# Sequence edits in a minibinder against a DUF3768 protein

The target is a DUF3768 domain-containing protein from Alphaproteobacteria.

Target sequence: MPKAPKGSKQESCAKTPEEQTLIRIRTLNDHLRQSGQGGRIVITHGVSALGRGAFFQIRYAIAQHTRFTNDNDPHGAHDFGTLAYQNLQILWKIDYYDLEMEYHSIDPANSDITIRVLTIMLASEY

Starting minibinder: MLRLLLAVMRHNPPFRPVYREFKRENPELFEAAERGGPAAARELEARLEAEARRELGFFIVVVRN

In silico complex, binder last:
Amino acid sequence: MPKAPKGSKQESCAKTPEEQTLIRIRTLNDHLRQSGQGGRIVITHGVSALGRGAFFQIRYAIAQHTRFTNDNDPHGAHDFGTLAYQNLQILWKIDYYDLEMEYHSIDPANSDITIRVLTIMLASEY
Amino acid sequence: MLRLLLAVMRHNPPFRPVYREFKRENPELFEAAERGGPAAARELEARLEAEARRELGFFIVVVRN
Repeated sequence: MPKAPKGSKQESCAKTPEEQTLIRIRTLNDHLRQSGQGGRIVITHGVSALGRGAFFQIRYAIAQHTRFTNDNDPHGAHDFGTLAYQNLQILWKIDYYDLEMEYHSIDPANSDITIRVLTIMLASEY
Repeated sequence: MLRLLLAVMRHNPPFRPVYREFKRENPELFEAAERGGPAAARELEARLEAEARRELGFFIVVVRN
């Protein structure tokens, strides 16, 4: 048990279980988004039809995305975003499934029971 | 592959209506695939792809990471 300093609030100095869960989820989402590891990547035909060069540019932009705000990422999970590619809007999102891929995962912070899927599509396909 | 395809179709707006209607019209295909036969799984996947291409004009490409 870490010893709490006198006169300080343990809650303000230490992360709560809820904050630790969110940090874990965000870390797993960022890893998949940035490296392509830790999950599956799916694209729509609209994205595929732009060509492999366009796909690599889109993937790079998604990996470099840092503009998460209260408006576009209100829970802080880094699991959704959009970007412009040429004159198209690209939408990407991460979904969390149980291992059977029947339902959403009951614990997205636990990668042992969660399959992550990053889906990339044209916003017009959404 | 089948489980990923089904999850993507169930949870993405353009595919979800196609998935729901197809499942309603073809419950026996889903029941057969649930029993785990590899031929049944391939048949369901092929039929879903054909239906999505017919209704939407496009489908899904899984990217190897």

All structures and outcomes here are computational predictions, evaluated at the binding interface rather than measured.

## Trial 1: N12M and E25A

Computationally, the binder carrying N12M and E25A binds more favorably than the starting design. In the loop after the binder's first helix, Asn12 hydrogen-bonds to target Lys93. Met12 exchanges that bond for packing against target Thr119 and Tyr126, surfaces that plausibly suit a flexible, nonpolar side chain. Binder Phe58 also gains contact with target Thr44. Position 25, in the second helix, has no stable target contact with either residue, so Met12 is the likelier contributor, although it is not tested alone. Both edits enter the parent sequence, the best design so far, on which each trial builds.

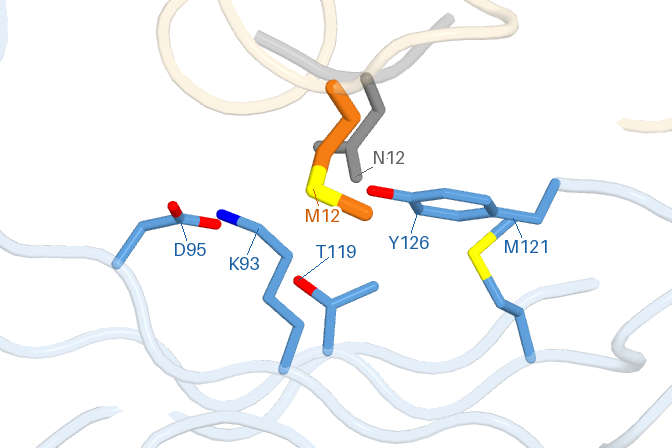
N12M near target Lys93, Thr119 and Tyr126, with the old side chain in gray, the new one in orange and target residues in blue. Here and below, any dashes link polar atoms that lie close in one sampled model; only those that persist from model to model count as bonds in the text.

## Trial 2: R3K and F59Q

With R3K and F59Q, predicted affinity is far lower than that of the parent sequence. In the parent, Arg3 of the first helix forms a salt bridge with target Glu100 and lies against Met101, while loop residue Phe59 hydrogen-bonds through its backbone to target His45. The variant cannot be placed reliably on the target. Lysine keeps the charge and glutamine keeps the backbone groups, so these contacts offer no clear explanation. Neither edit is kept.

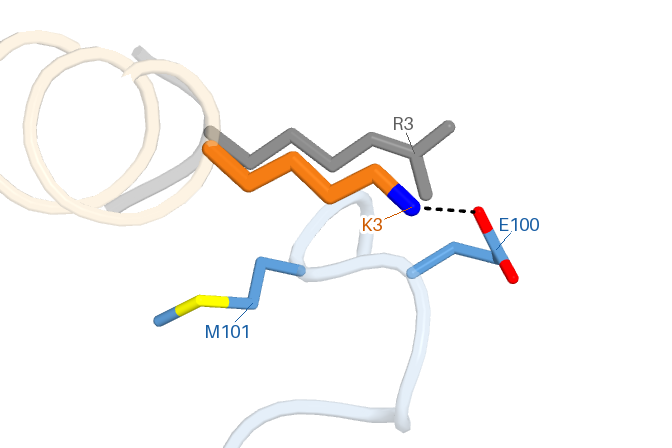
R3K beside target Glu100 and Met101.

## Trial 3: M1N and K23R

With M1N and K23R introduced, the computed affinity rises. Met1, at the binder's N-terminus, has no lasting target contact, whereas Asn1 hydrogen-bonds to target Arg40. An amide oxygen is a good acceptor for arginine, which may account for the gain. Position 23, in the second helix, engages the target with neither residue. Both edits are carried forward.

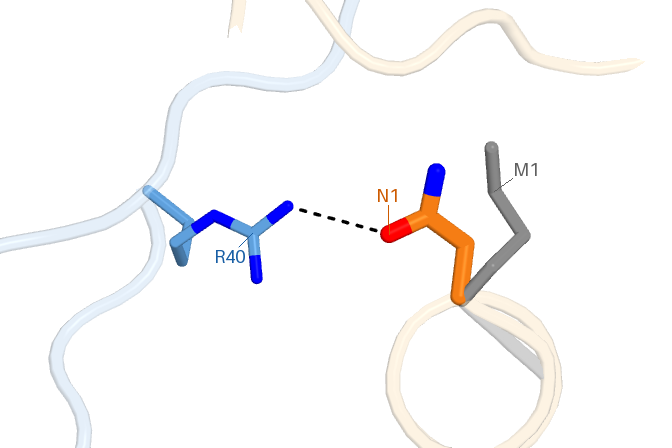
M1N beside target Arg40.

## Trial 4: L4F and F15Y

Applied to the parent sequence, L4F and F15Y are predicted to strongly disfavor binding. Leu4, in the first helix, nestles among target Arg40, Val42, Met101 and Val117, while Phe15, in the second, has no consistent target contact. The variant yields no dependable binding geometry. A rigid aromatic ring may fit poorly in the space leucine fills, but the hydroxyl added at position 15 could also matter. Both edits are discarded.

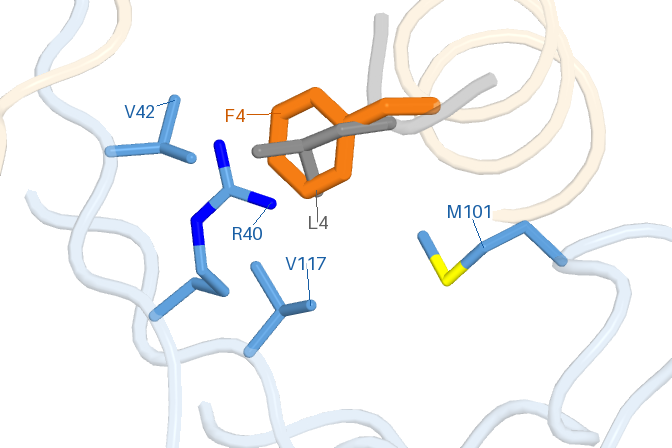
L4F among target Arg40, Val42, Met101 and Val117.

## Trial 5: N1H

In modelled binding, the N1H variant is impaired. His1 loses the hydrogen bond from Asn1 to target Arg40 and forms no stable replacement, and binder Arg3 loses contact with target Met101. Histidine can also accept hydrogen bonds, so this single edit suggests that the size and geometry of the acceptor matter. Asn1 stays.

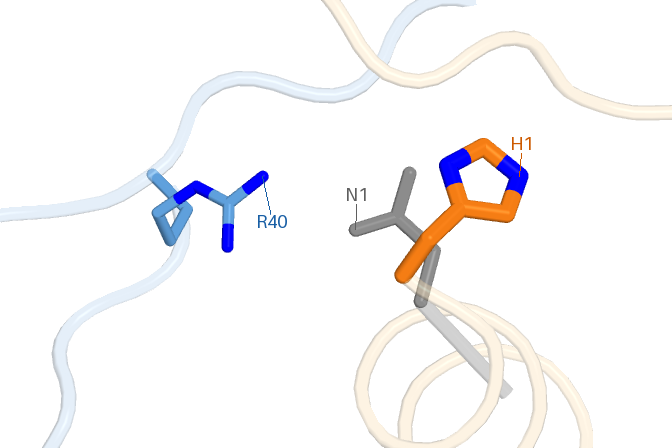
N1H beside target Arg40.

## Trial 6: P14Y and F58H

Carrying P14Y and F58H, the binder is expected to bind much more weakly than the parent sequence. Pro14, near the start of the second helix, rests against target Glu125 and Tyr126; Tyr14 reaches only Glu125. Phe58, in the loop before the binder's strand, contacts target Thr44, His45 and Glu125. His58 stays against His45 and hydrogen-bonds to Glu125, but gives up Thr44. Binder Val61 gains contact with target Ile43. The lost packing may outweigh these gains, though the cost cannot be assigned to either edit. Neither is retained.

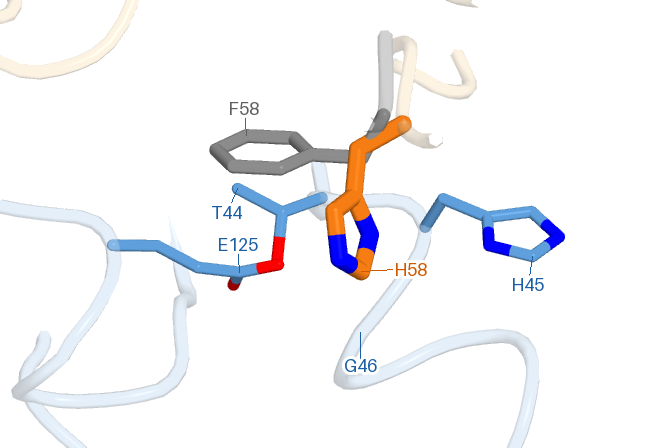
F58H near target Thr44, His45, Gly46 and Glu125.

## Trial 7: F58P

Computationally, the binder carrying F58P compares very unfavorably with the parent sequence. No trustworthy bound arrangement emerges. Proline removes the aromatic ring that meets target Thr44, His45 and Glu125. It also restricts the backbone next to binder Phe59, which pairs with target His45, and either effect could be responsible. The edit is dropped.

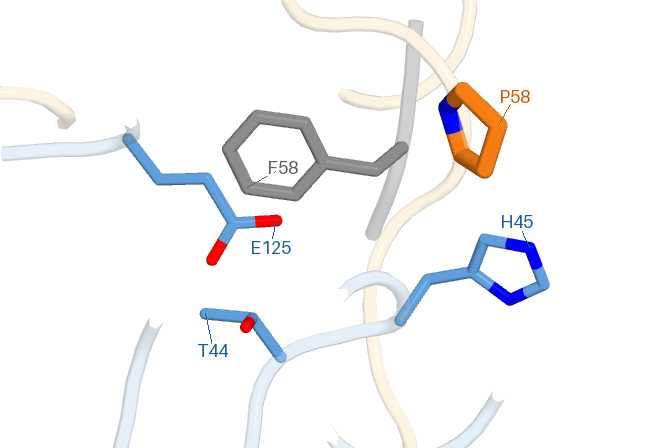
F58P, with the variant superimposed on the earlier design's pose, near target Thr44, His45 and Glu125.

## Trial 8: H11Y and P14Y

For H11Y with P14Y, the modelled affinity is sharply lowered. In the parent sequence, His11 ends the first helix against target Tyr97, and Pro14 lies against target Glu125 and Tyr126. The variant's position on the target is uncertain. Larger rings may crowd this region, and the recurrence of P14Y in a weaker design hints that compact proline suits position 14, without isolating its effect. The parent sequence is unchanged.

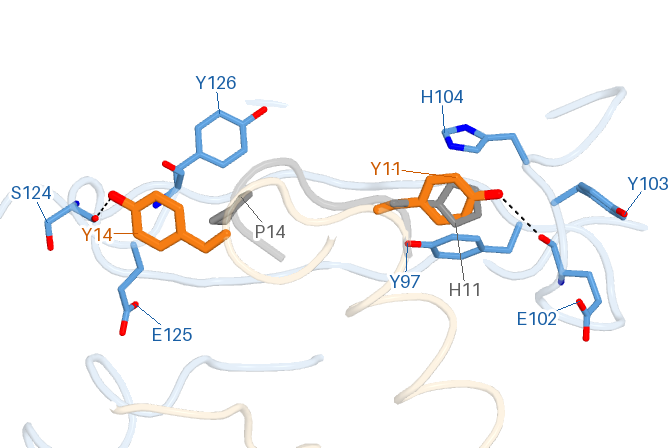
H11Y and P14Y near target Tyr97, His104, Glu125 and Tyr126.

## Trial 9: F58Y

With F58Y introduced, the predicted affinity increases. Tyr58 preserves the packing against target Thr44 and Glu125, no longer contacts His45, and adds a hydrogen bond to the Glu125 backbone. Binder Arg3 meanwhile trades its contact with target Met101 for a salt bridge with Glu100. Since the edit adds only a hydroxyl, the site appears to reward a ring that can both pack and donate a hydrogen bond. Unlike His58, tyrosine does this without losing Thr44. F58Y joins the parent sequence.

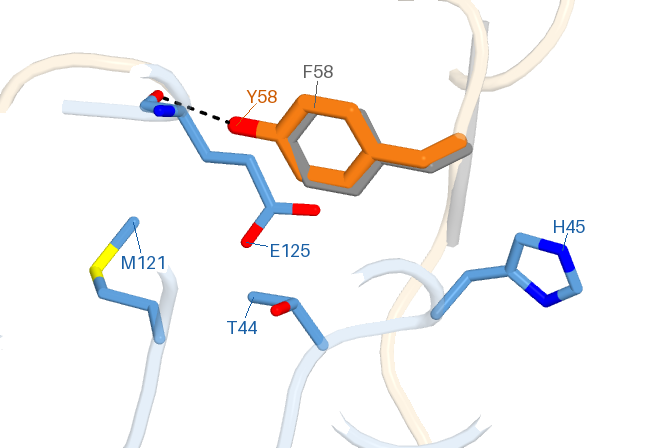
F58Y near target Thr44, His45, Met121 and Glu125.

## Trial 10: Y58P and R64D

Applied together, Y58P and R64D heavily disfavor binding in the model. Pro58 only grazes target His45, losing the packing and hydrogen bond of Tyr58. Near the binder's C-terminus, Arg64 has no persistent target contact, whereas Asp64 forms a salt bridge with target Arg40. Binder Met12 and Pro14 gain contacts with target Met121 and Glu125, respectively. Given the result for proline alone in trial 7, position 58 is the probable cause. The pair is rejected.

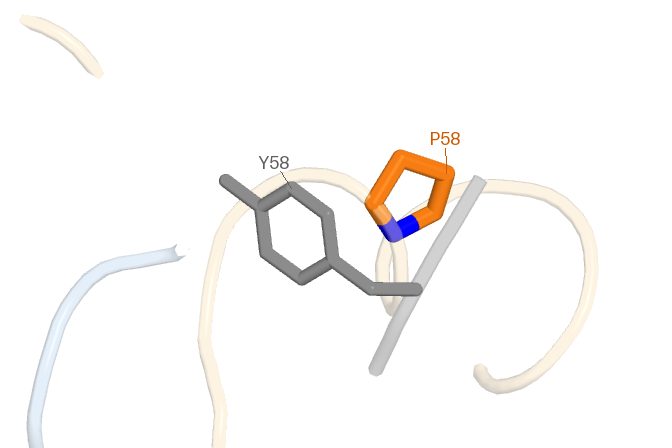
Y58P, with the old binder superimposed on the new pose and no target residue near enough to draw.

## Trial 11: E55S and R64D

In predicted binding, the variant with E55S and R64D is improved. Neither position 55, in the binder's fourth helix, nor position 64 holds a stable target contact before or after, so the Asp64 salt bridge of trial 10 does not recur. Instead, binder Arg3 regains contact with target Met101, and binder Phe15 now meets target Met121. The benefit may be indirect, but the contacts do not show how it arises or from which edit. Both are carried forward.

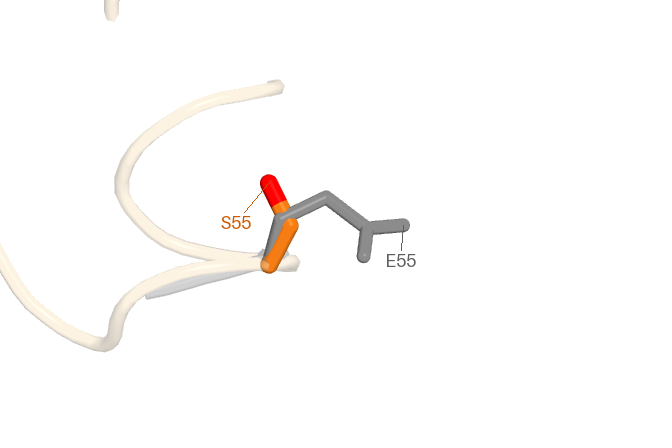
E55S, with no target residue near enough to draw.

## Trial 12: N1M and E49I

Carrying N1M and E49I, the binder is severely impaired in computed binding relative to the parent sequence. Met1 forfeits the hydrogen bond to target Arg40, consistent with trials 3 and 5. Glu49, in the fourth helix, brushes target His45, while Ile49 has no lasting contact. Binder Arg53 and the Phe59 backbone each lose a hydrogen bond to His45, and Phe15 leaves target Met121. A salt bridge from binder Asp64 to Arg40 appears but evidently does not compensate. Neither edit is kept.

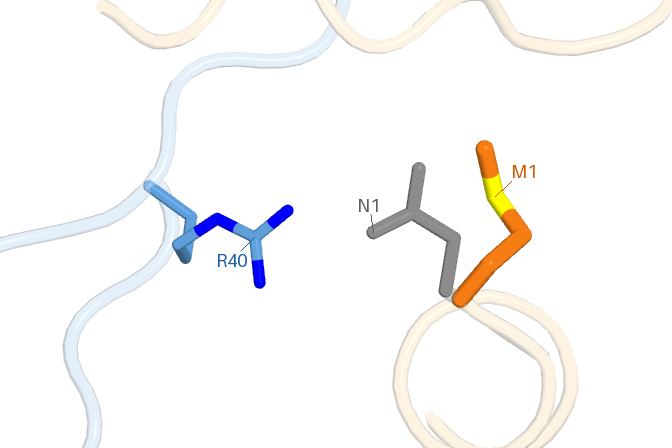
N1M beside target Arg40.

## Trial 13: Y58M

Computationally, the Y58M binder binds far less favorably than the parent sequence. Met58 still touches target Glu125 but loses both the hydrogen bond to its backbone and the contact with Thr44. Binder Phe15 separates from target Met121, and the Phe59 backbone loses a hydrogen bond to target His45. Hydrophobicity alone thus seems insufficient at position 58, where the rigid ring may also steady neighboring contacts. Tyr58 stays.

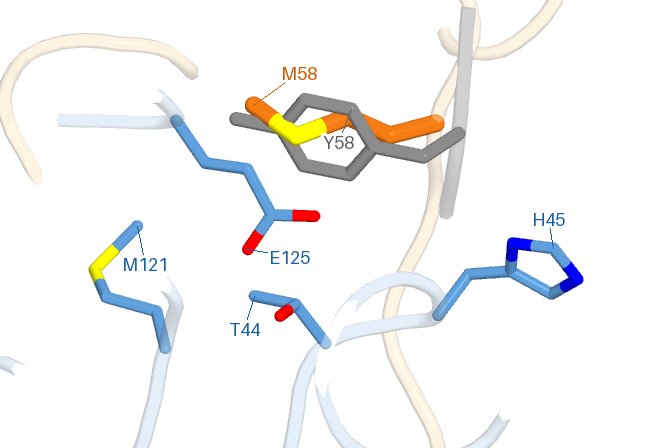
Y58M near target Thr44, His45, Met121 and Glu125.

## Trial 14: M12N and Y58F

With M12N and Y58F, expected affinity is greatly reduced. Asn12 hydrogen-bonds to target Lys93 but gives up the packing of Met12 against Lys93, Thr119 and Tyr126. Phe58 retains target Thr44 but loses Glu125. The Phe15, Arg53 and Phe59 contacts lost in trial 12 disappear again, while binder Arg3 gains a hydrogen bond to the backbone of target Leu99. The result agrees with trials 1 and 9, and neither reversion is adopted.

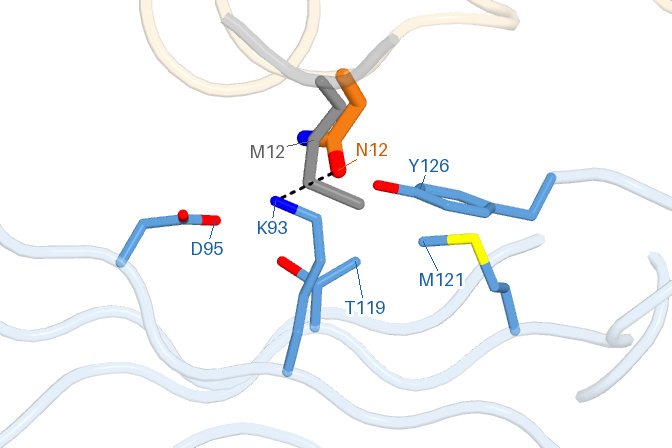
M12N near target Lys93, Thr119 and Tyr126.

## Trial 15: Y58L and V63E

With Y58L and V63E introduced, the modelled affinity falls steeply. Leu58 makes only marginal contact with target His45 in place of the tyrosine's interactions. Just beyond the binder's strand, Val63 lies against target Ile41, Ile43 and Phe55. Glu63 keeps the backbone hydrogen bond to Ile41 and the contact with Phe55, but no longer packs against the isoleucines; a carboxylate probably suits this nonpolar patch poorly. Binder Val61 gains contact with Ile43, while Phe15, Arg53 and Phe59 suffer the same losses as before. Either edit could be costly, and both are discarded.

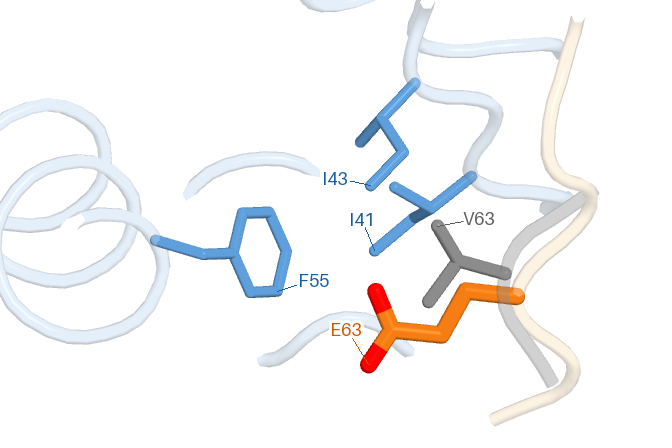
V63E near target Ile41, Ile43 and Phe55.

## Trial 16: M12E and V63I

Applied to the parent sequence, M12E and V63I are computed to be highly unfavorable for binding. The model finds no reliable placement. Glu12 puts a charge where methionine rests against target Lys93, Thr119 and Tyr126, while Ile63 adds bulk at the patch formed by target Ile41, Ile43 and Phe55. M12E is the more drastic chemical change, but its effect is not isolated. Neither edit is retained.

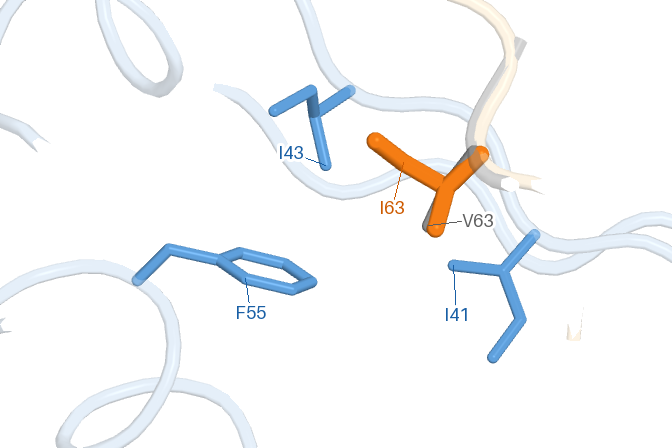
V63I near target Ile41, Ile43 and Phe55.

## Trial 17: R3V and R10A

In predicted binding, the variant with R3V and R10A is substantially impaired. Val3 preserves the contact that Arg3 makes with target Met101. Further along the first helix, Arg10 hydrogen-bonds to the backbone of target Met101 and Glu102, whereas Ala10 has no stable contact. Losing this long hydrogen-bond donor is the most evident explanation, although R3V may contribute. Both arginines stay.

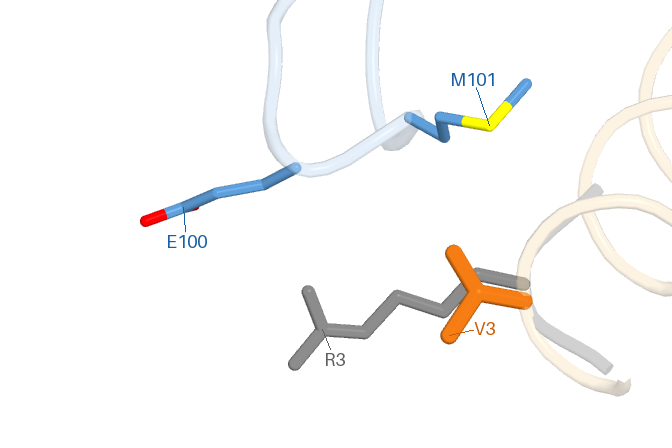
R3V beside target Glu100 and Met101.

## The final design

The best design comes from trial 11 and carries M1N, N12M, K23R, E25A, E55S, F58Y and R64D. It is predicted to bind far better than the starting design, with a confidently modelled interface.

Final sequence: NLRLLLAVMRHMPPFRPVYREFRRANPELFEAAERGGPAAARELEARLEAEARRSLGYFIVVVDN

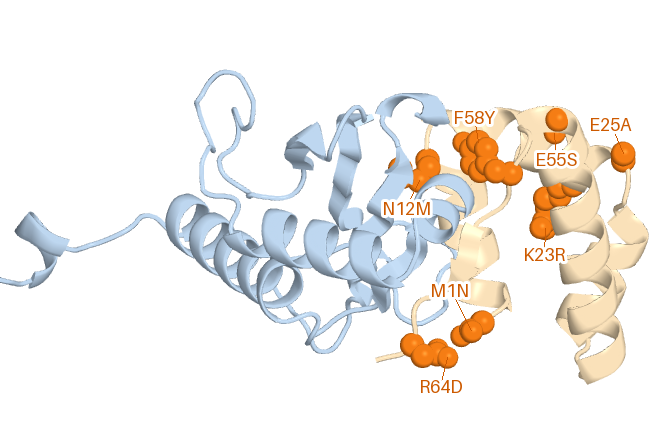
The final complex, with the target in pale blue, the binder in pale orange and side chains that differ from the start as orange spheres.

## What the predictions favor

The predictions favor a binder that combines helical packing with backbone pairing along the target's strand edge. In the binder's first helix, Leu4 and Ala7 cover the surface around target Val42, Tyr97, Met101 and Val117. Arg3 contacts target Met101, Arg10 bonds to the backbone of Met101 and Glu102, and His11 engages Tyr97 and His104. Position 1 favors a small hydrogen-bond acceptor, asparagine, for target Arg40. Position 12 appears to prefer flexible, nonpolar methionine, which joins binder Pro13 and Pro14 against target Tyr126.

On the strand side, binder Phe59, Val61 and Val63 pair through their backbones with target His45, Ile43 and Ile41, and small, nonpolar Val63 suits the patch around target Phe55. The clearest preference is at binder position 58, where tyrosine combines an aromatic ring against target Thr44 with a hydrogen bond to the Glu125 backbone.

Single edits argue against proline or methionine at binder position 58 and histidine at position 1. Paired edits argue less directly against larger rings at positions 4, 11 and 14, acidic residues at 12 and 63, and shortening Arg10. New polar bonds that come at the expense of existing packing are generally not favored.